Mutating a minibinder against Modifier of suppressor tRNAs

The target is Modifier of suppressor tRNAs: MKFIDFDISKAKELFVRNEVYDIMLHNGTVQEDVVLFSFDGENLETIYKFSNLDGDFWETSAVKMYRIKKEH

The starting binder is: MESESERVKRQERARREARAIIRRLIDEGVLDPDLYPPVIILTPDGRDYVIIARPRNSDDPPRVLFAKNLEDPFIRRMMERLLEGMGVRLQ

All structures and binding outcomes here are computed predictions, not measurements.

In the starting binder, our first reference, Ile41 sits on the first strand against the target's Phe37 and Phe39. Is there any binding benefit from arginine in place of Ile41?

Prediction: None, it is a large liability. The complex cannot be modelled with confidence, so the new contacts are unknown. Burying a charge in this aromatic patch is probably costly.

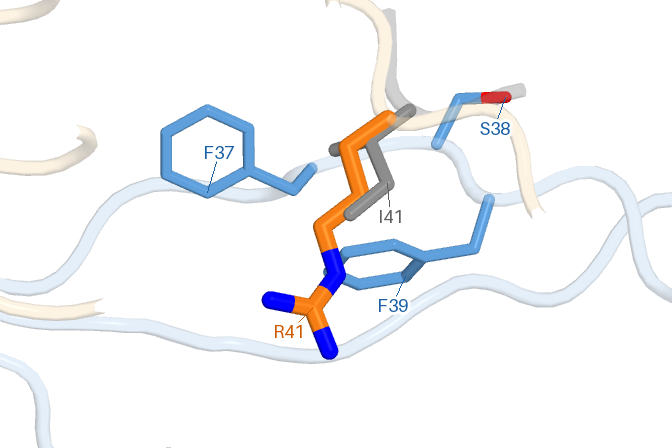
Arginine (orange) in place of Ile41 (gray), with target Phe37, Ser38 and Phe39 (blue). Each close-up shows one of several predicted models, with close polar atoms joined by dashes; some don't hold up in repeat predictions, and the text doesn't count them.

Gly85, in the binder's second helix, only grazes target Gly55 and Phe57. If we introduce lysine in place of Gly85, does binding go down?

Prediction: No, it goes up greatly, and this design becomes the reference. Lys85 lies against target Gly55 and Asp56, forming a salt bridge with the latter. Elsewhere, binder Arg23 pairs with target Glu42, while binder Arg81 loses hold of target Leu53. The gain likely comes from reaching a surface and a negative charge that glycine cannot.

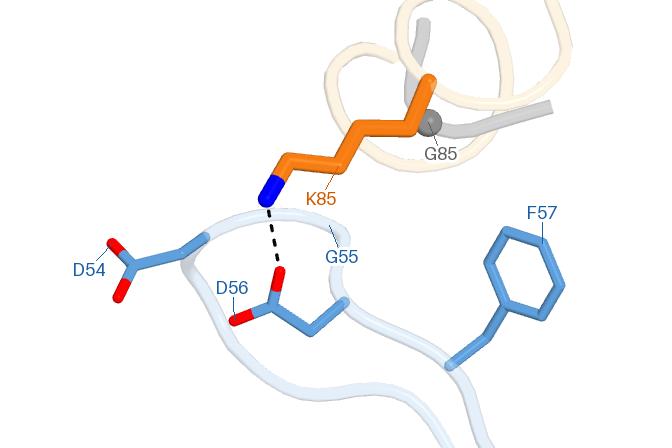
Lysine in place of Gly85, with target Gly55, Asp56 and Phe57.

Binder Leu42, on the first strand, touches target Phe15 and shares a backbone hydrogen bond with target Ser38. What does phenylalanine in place of Leu42 do to affinity?

Prediction: It lowers it. The backbone bond survives, but the residue leaves Phe15 for target Ser38 and Asp40, and binder Arg15 stops packing against that aspartate. The ring may be too bulky for the space leucine fills.

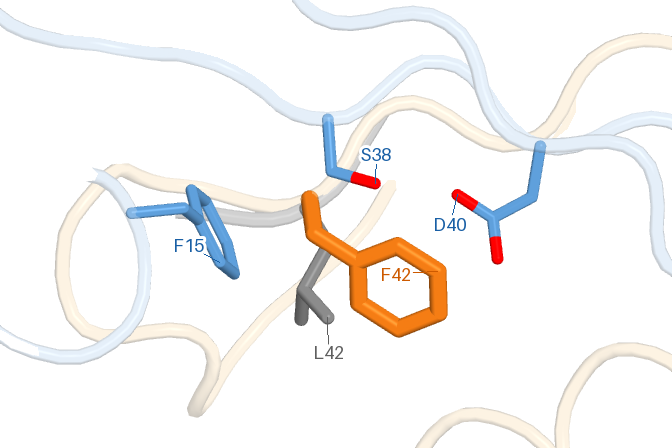
Phenylalanine in place of Leu42, with target Phe15, Ser38 and Asp40.

Binder Ile41 rests on target Phe37 and Phe39. Is leucine in place of Ile41 a gain-of-affinity mutation?

Prediction: No, affinity is about unchanged, and isoleucine stays. Leucine meets both rings, and its similar size and greasiness seem sufficient in this reference. Binder Leu82 gains contact with target Ser51, while binder Arg23 loses its salt bridge.

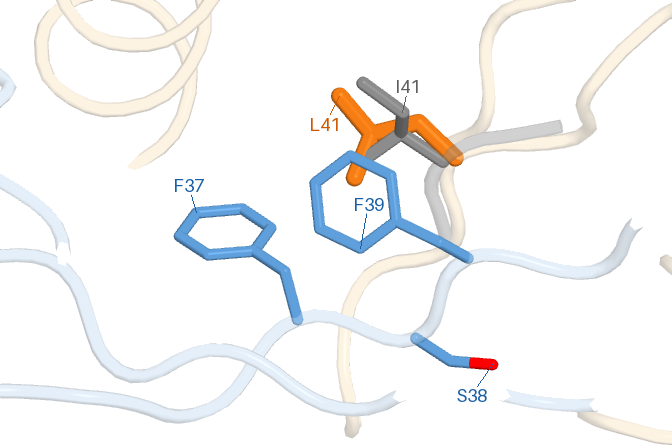
Leucine in place of Ile41, with target Phe37, Ser38 and Phe39.

On the binder's strand, Ile40 touches target Asp40 and pairs with its backbone; in the second helix, Met79 touches target Phe37. Does binding survive intact with tyrosine in place of both Ile40 and Met79?

Prediction: No, it weakens. The tyrosines keep those contacts, and Tyr40 adds target Gly41, but packing is lost between binder Arg15 and target Asp40, and between binder Pro44 and target Val35. Extra bulk may unsettle the fit, though neither mutation can be blamed alone.

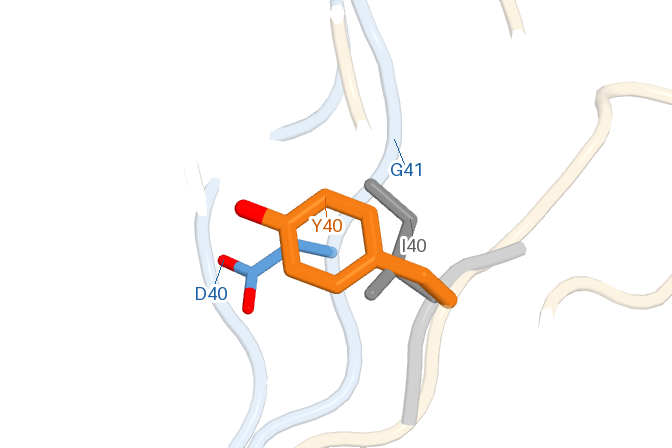
Tyrosine in place of Ile40, with target Asp40 and Gly41.

Binder Ile41 offers a nonpolar surface to target Phe37 and Phe39. Should asparagine in place of Ile41 be avoided?

Prediction: Yes, binding drops. Asn41 keeps Phe39 but loses Phe37. New hydrogen bonds from binder Arg81 and Lys85 to the target backbone do not compensate. A small polar amide probably covers these rings poorly.

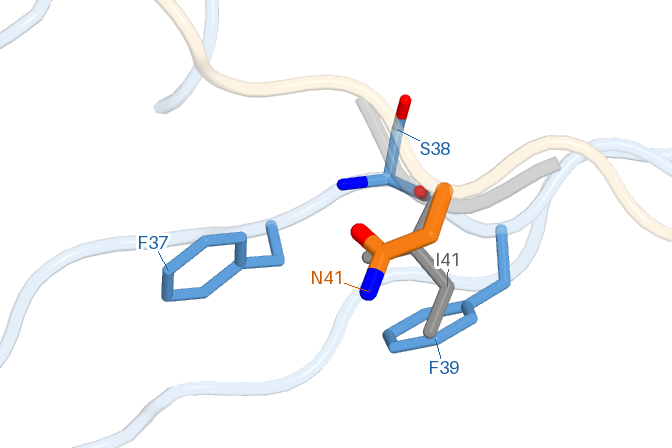
Asparagine in place of Ile41, with target Phe37, Ser38 and Phe39.

Thr43, in the loop after the binder's first strand, leans on target Phe37. Does glutamine in place of Thr43 bring any binding benefit?

Prediction: None, it is a liability. Gln43 still touches Phe37, but binder Met86 parts from target Phe57, and binder Arg23 from target Glu42. The local contacts do not explain the drop.

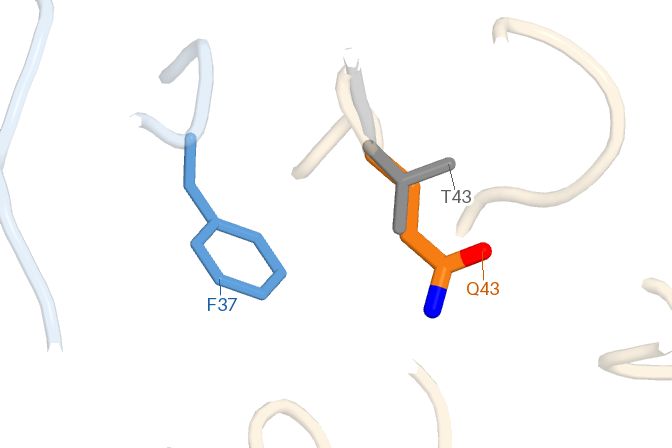
Glutamine in place of Thr43, with target Phe37.

Binder Ile40 pairs with the backbone of target Asp40, and binder Lys85 forms a salt bridge with target Asp56. If we put lysine in place of Ile40 and asparagine in place of Lys85, does binding go down?

Prediction: Yes, it drops steeply. Lys40 preserves its position's contacts. Asn85 hydrogen-bonds to the backbone of target Asp54 and Gly55, but the salt bridge is gone. Binder Leu42 also leaves target Phe15, and binder Arg23 leaves target Glu42. Losing the charge at position 85 is a plausible cause, but the two mutations cannot be separated here.

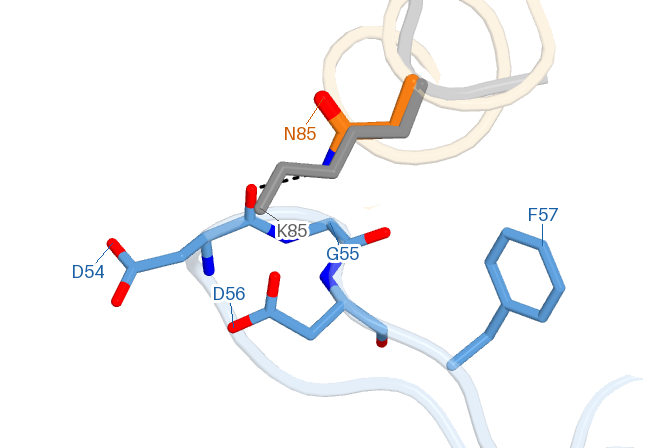
Asparagine in place of Lys85, with target Asp54, Gly55, Asp56 and Phe57.

Glu4, early in the binder's first helix, lies against target Val16. What does histidine in place of Glu4 do to affinity?

Prediction: It leaves it essentially unchanged, and glutamate stays. His4 makes the same contact, suggesting that the negative charge matters little here.

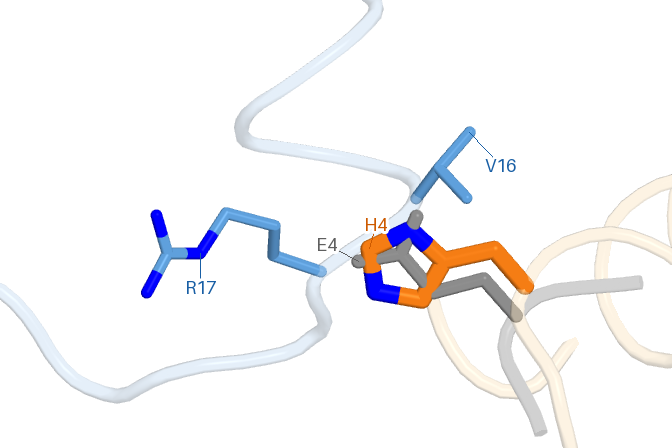
Histidine in place of Glu4, with target Val16 and Arg17.

Leu82, in the binder's second helix, contacts target Phe37 and Phe57. Does threonine in place of Leu82 give a gain in affinity?

Prediction: No, affinity is much the same, and leucine stays. Thr82 keeps Phe57, gives up Phe37 and hydrogen-bonds to target Ser51, while binder Ile75 settles against target Val35 and Phe37. These additions may offset the lost packing.

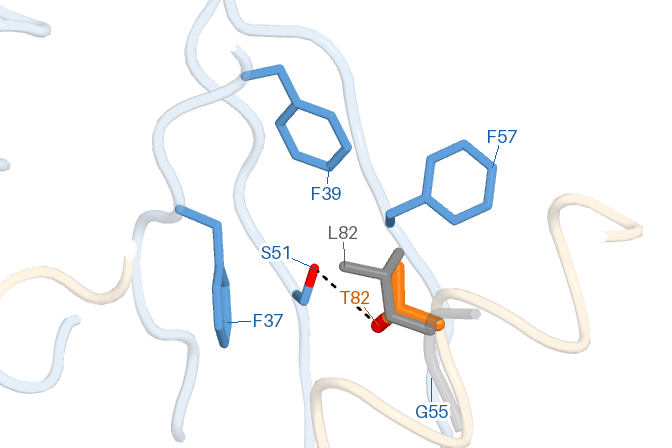
Threonine in place of Leu82, with target Phe37, Ser51 and Phe57.

The binder's loop residue Pro44 touches target Phe15, Asn18 and Val35, and its helical Met78 touches target Val35, Phe37, Asn52 and Leu53. Does binding survive glutamine in place of Pro44 together with histidine in place of Met78?

Prediction: Yes, and it improves, so both mutations enter the reference. The old contacts persist. Gln44 adds hydrogen bonds to target Asn18 and the backbone of target Glu19 and Leu36, while His78 bonds to the backbone of target Asp33. Binder Asp45 also bonds through its backbone to target Asn18, and binder Arg56 replaces Arg23 as partner to target Glu42. Adding polar bonds without sacrificing packing probably helps, though each mutation's share is unknown.

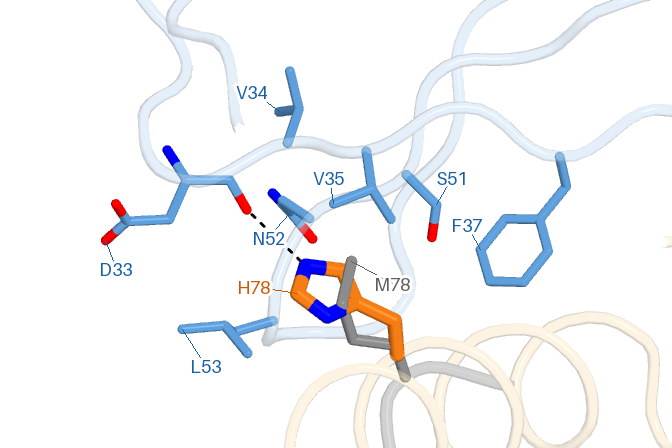
Histidine in place of Met78, with target Asp33, Val35, Phe37, Asn52 and Leu53.

In this reference, binder Ile41 still meets target Phe37 and Phe39. Should leucine in place of Ile41 be avoided here?

Prediction: Yes, binding drops. Leucine touches both rings, so the contacts offer no explanation. The same mutation is neutral in the earlier reference, which suggests that the changes at binder positions 44 and 78 make side-chain shape matter more.

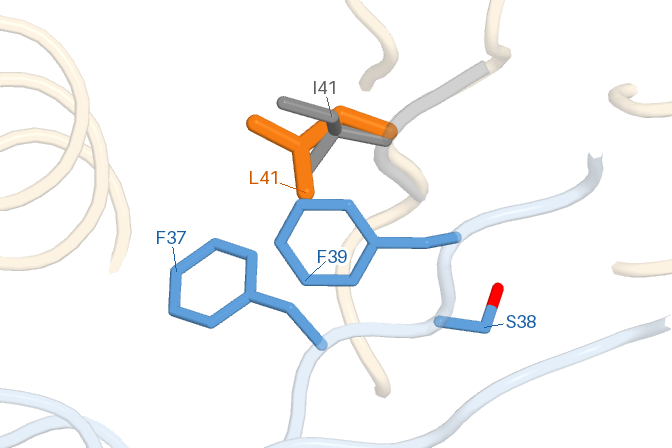
Leucine in place of Ile41, with target Phe37, Ser38 and Phe39.

Arg7, in the binder's first helix, hydrogen-bonds to the backbone of target Val16 and Arg17 and lies along target Asn18. Is there any binding benefit from aspartate in place of Arg7?

Prediction: None, it is a severe liability. Asp7 bonds to Asn18, but the bonds to the target backbone vanish, as does binder Asp45's bond to Asn18. The likely reason is that aspartate is short and cannot donate hydrogen bonds to backbone carbonyls as arginine can.

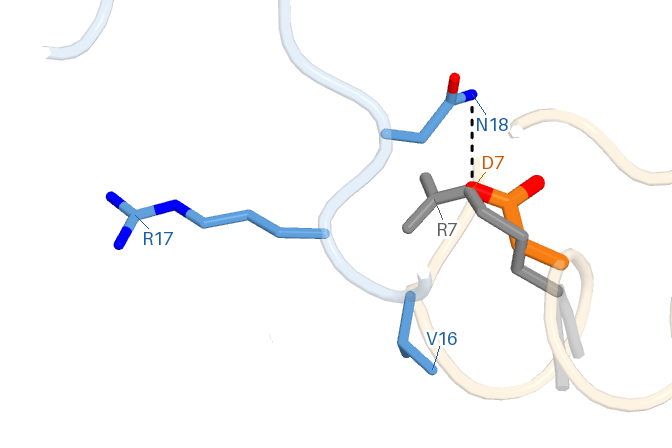
Aspartate in place of Arg7, with target Val16, Arg17 and Asn18.

Further along that helix, binder Arg15 hydrogen-bonds to target Ser38 and forms a salt bridge with target Asp40. If we introduce alanine in place of Arg15, does binding go down?

Prediction: Yes, it drops. Ala15 makes no lasting contact with the target, and binder Arg56 loses its salt bridge too. Leaving Asp40 without this positive partner probably accounts for the cost.

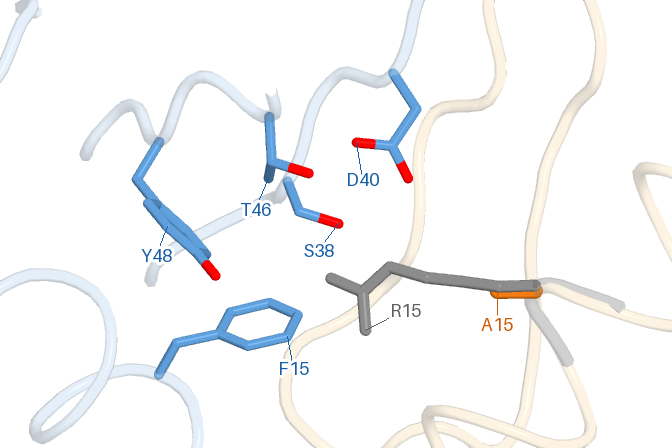
Alanine in place of Arg15, with target Phe15, Ser38 and Asp40.

The reference retains Arg15, engaged with target Ser38 and Asp40. What does lysine in place of Arg15 do to affinity?

Prediction: It leaves it about the same, and arginine stays. Lys15 loses the bond to Ser38 but keeps the packing and salt bridge with Asp40. Set beside alanine, this suggests that a long, positive side chain matters more than the serine bond.

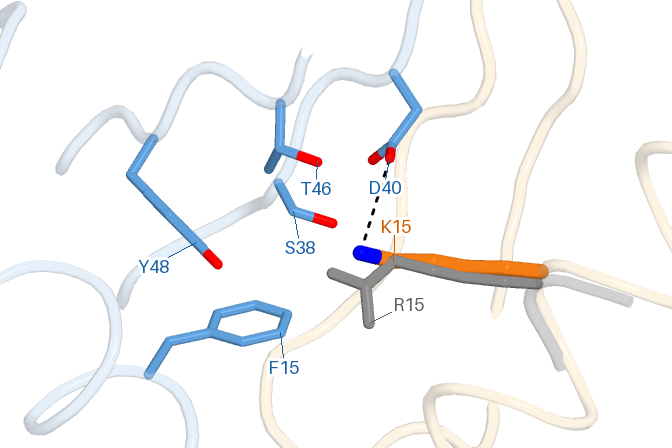
Lysine in place of Arg15, with target Phe15, Ser38 and Asp40.

Binder Leu42 rests on target Phe15 and pairs with the backbone of target Ser38. Is isoleucine in place of Leu42 a gain-of-affinity mutation?

Prediction: No, affinity is roughly unchanged, and leucine stays. Ile42 preserves both interactions. Unlike phenylalanine, an aliphatic side chain of leucine's size appears to fit.

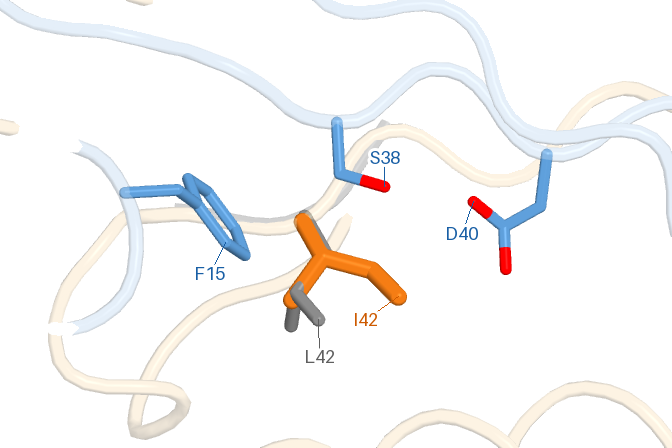
Isoleucine in place of Leu42, with target Phe15, Ser38 and Asp40.

Pro33 lies in a binder loop with no persistent target contact. Does binding survive intact with isoleucine in place of Pro33?

Prediction: Yes, and it improves, making this design the reference. Ile33 has no steady contact either. Binder His78 gains a hydrogen bond to target Ser51, and binder Arg23 takes target Glu42 back from binder Arg56, while binder Arg19 and Asp45 lose contacts with target Leu44 and Asn18, respectively. An indirect effect through loop shape is possible, but the contacts do not settle the cause.

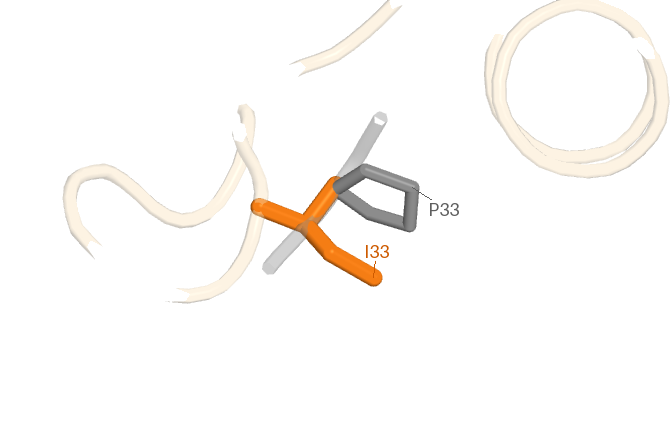
Isoleucine in place of Pro33, with no target residue near enough to draw.

Arg23, in the binder's first helix, forms a salt bridge with target Glu42. Should histidine in place of Arg23 be avoided?

Prediction: Not necessarily; it is neutral, and arginine stays. His23 only brushes Glu42. This salt bridge comes and goes among the designs and probably contributes little.

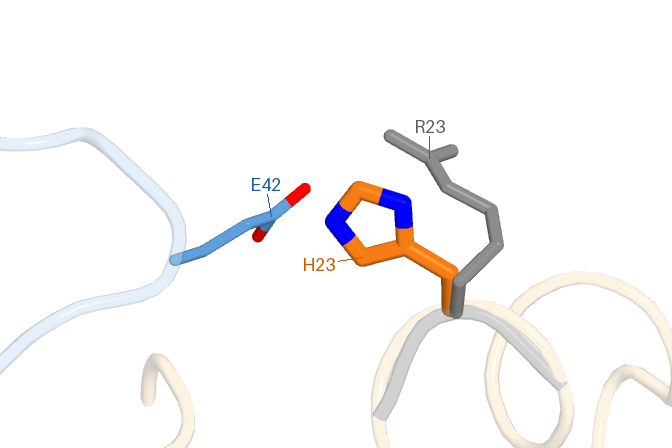
Histidine in place of Arg23, with target Glu42.

The best design overall has isoleucine in place of Pro33, glutamine in place of Pro44, histidine in place of Met78 and lysine in place of Gly85. It is predicted to bind far better than the start, with a confidently modelled interface.

Its sequence is: MESESERVKRQERARREARAIIRRLIDEGVLDIDLYPPVIILTQDGRDYVIIARPRNSDDPPRVLFAKNLEDPFIRRHMERLLEKMGVRLQ

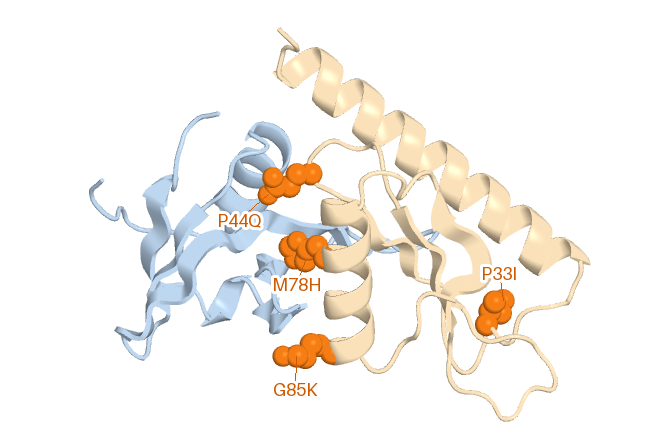
The whole final complex, with the target pale blue, the binder pale orange and side chains that differ from the start as orange spheres.

The predictions favor a binder whose strand pairs, at positions 40 and 42, with the backbone of target Asp40 and Ser38. That strand is best served by aliphatic side chains: isoleucine at 41 against target Phe37 and Phe39, and leucine or isoleucine at 42 against target Phe15. Binder Thr43, Met79, Leu82 and Met86 cover more of the aromatic surface, with threonine tolerated at 82.

Around this core, the predictions favor long side chains that reach polar partners: arginine at binder position 7 for the backbone of target Val16, arginine or lysine at 15 for target Asp40, and lysine at 85 for target Asp56. Binder Gln44 and His78 are favored as a pair, and Ile33 seems to help indirectly, while positions 4 and 23 accept histidine.

In the binder, the predictions argue against polar or charged residues at 41, where even leucine can cost, and against phenylalanine at 42, glutamine at 43, aspartate at 7 and alanine at 15. They also disfavor tyrosines together at 40 and 79, and lysine at 40 combined with asparagine at 85.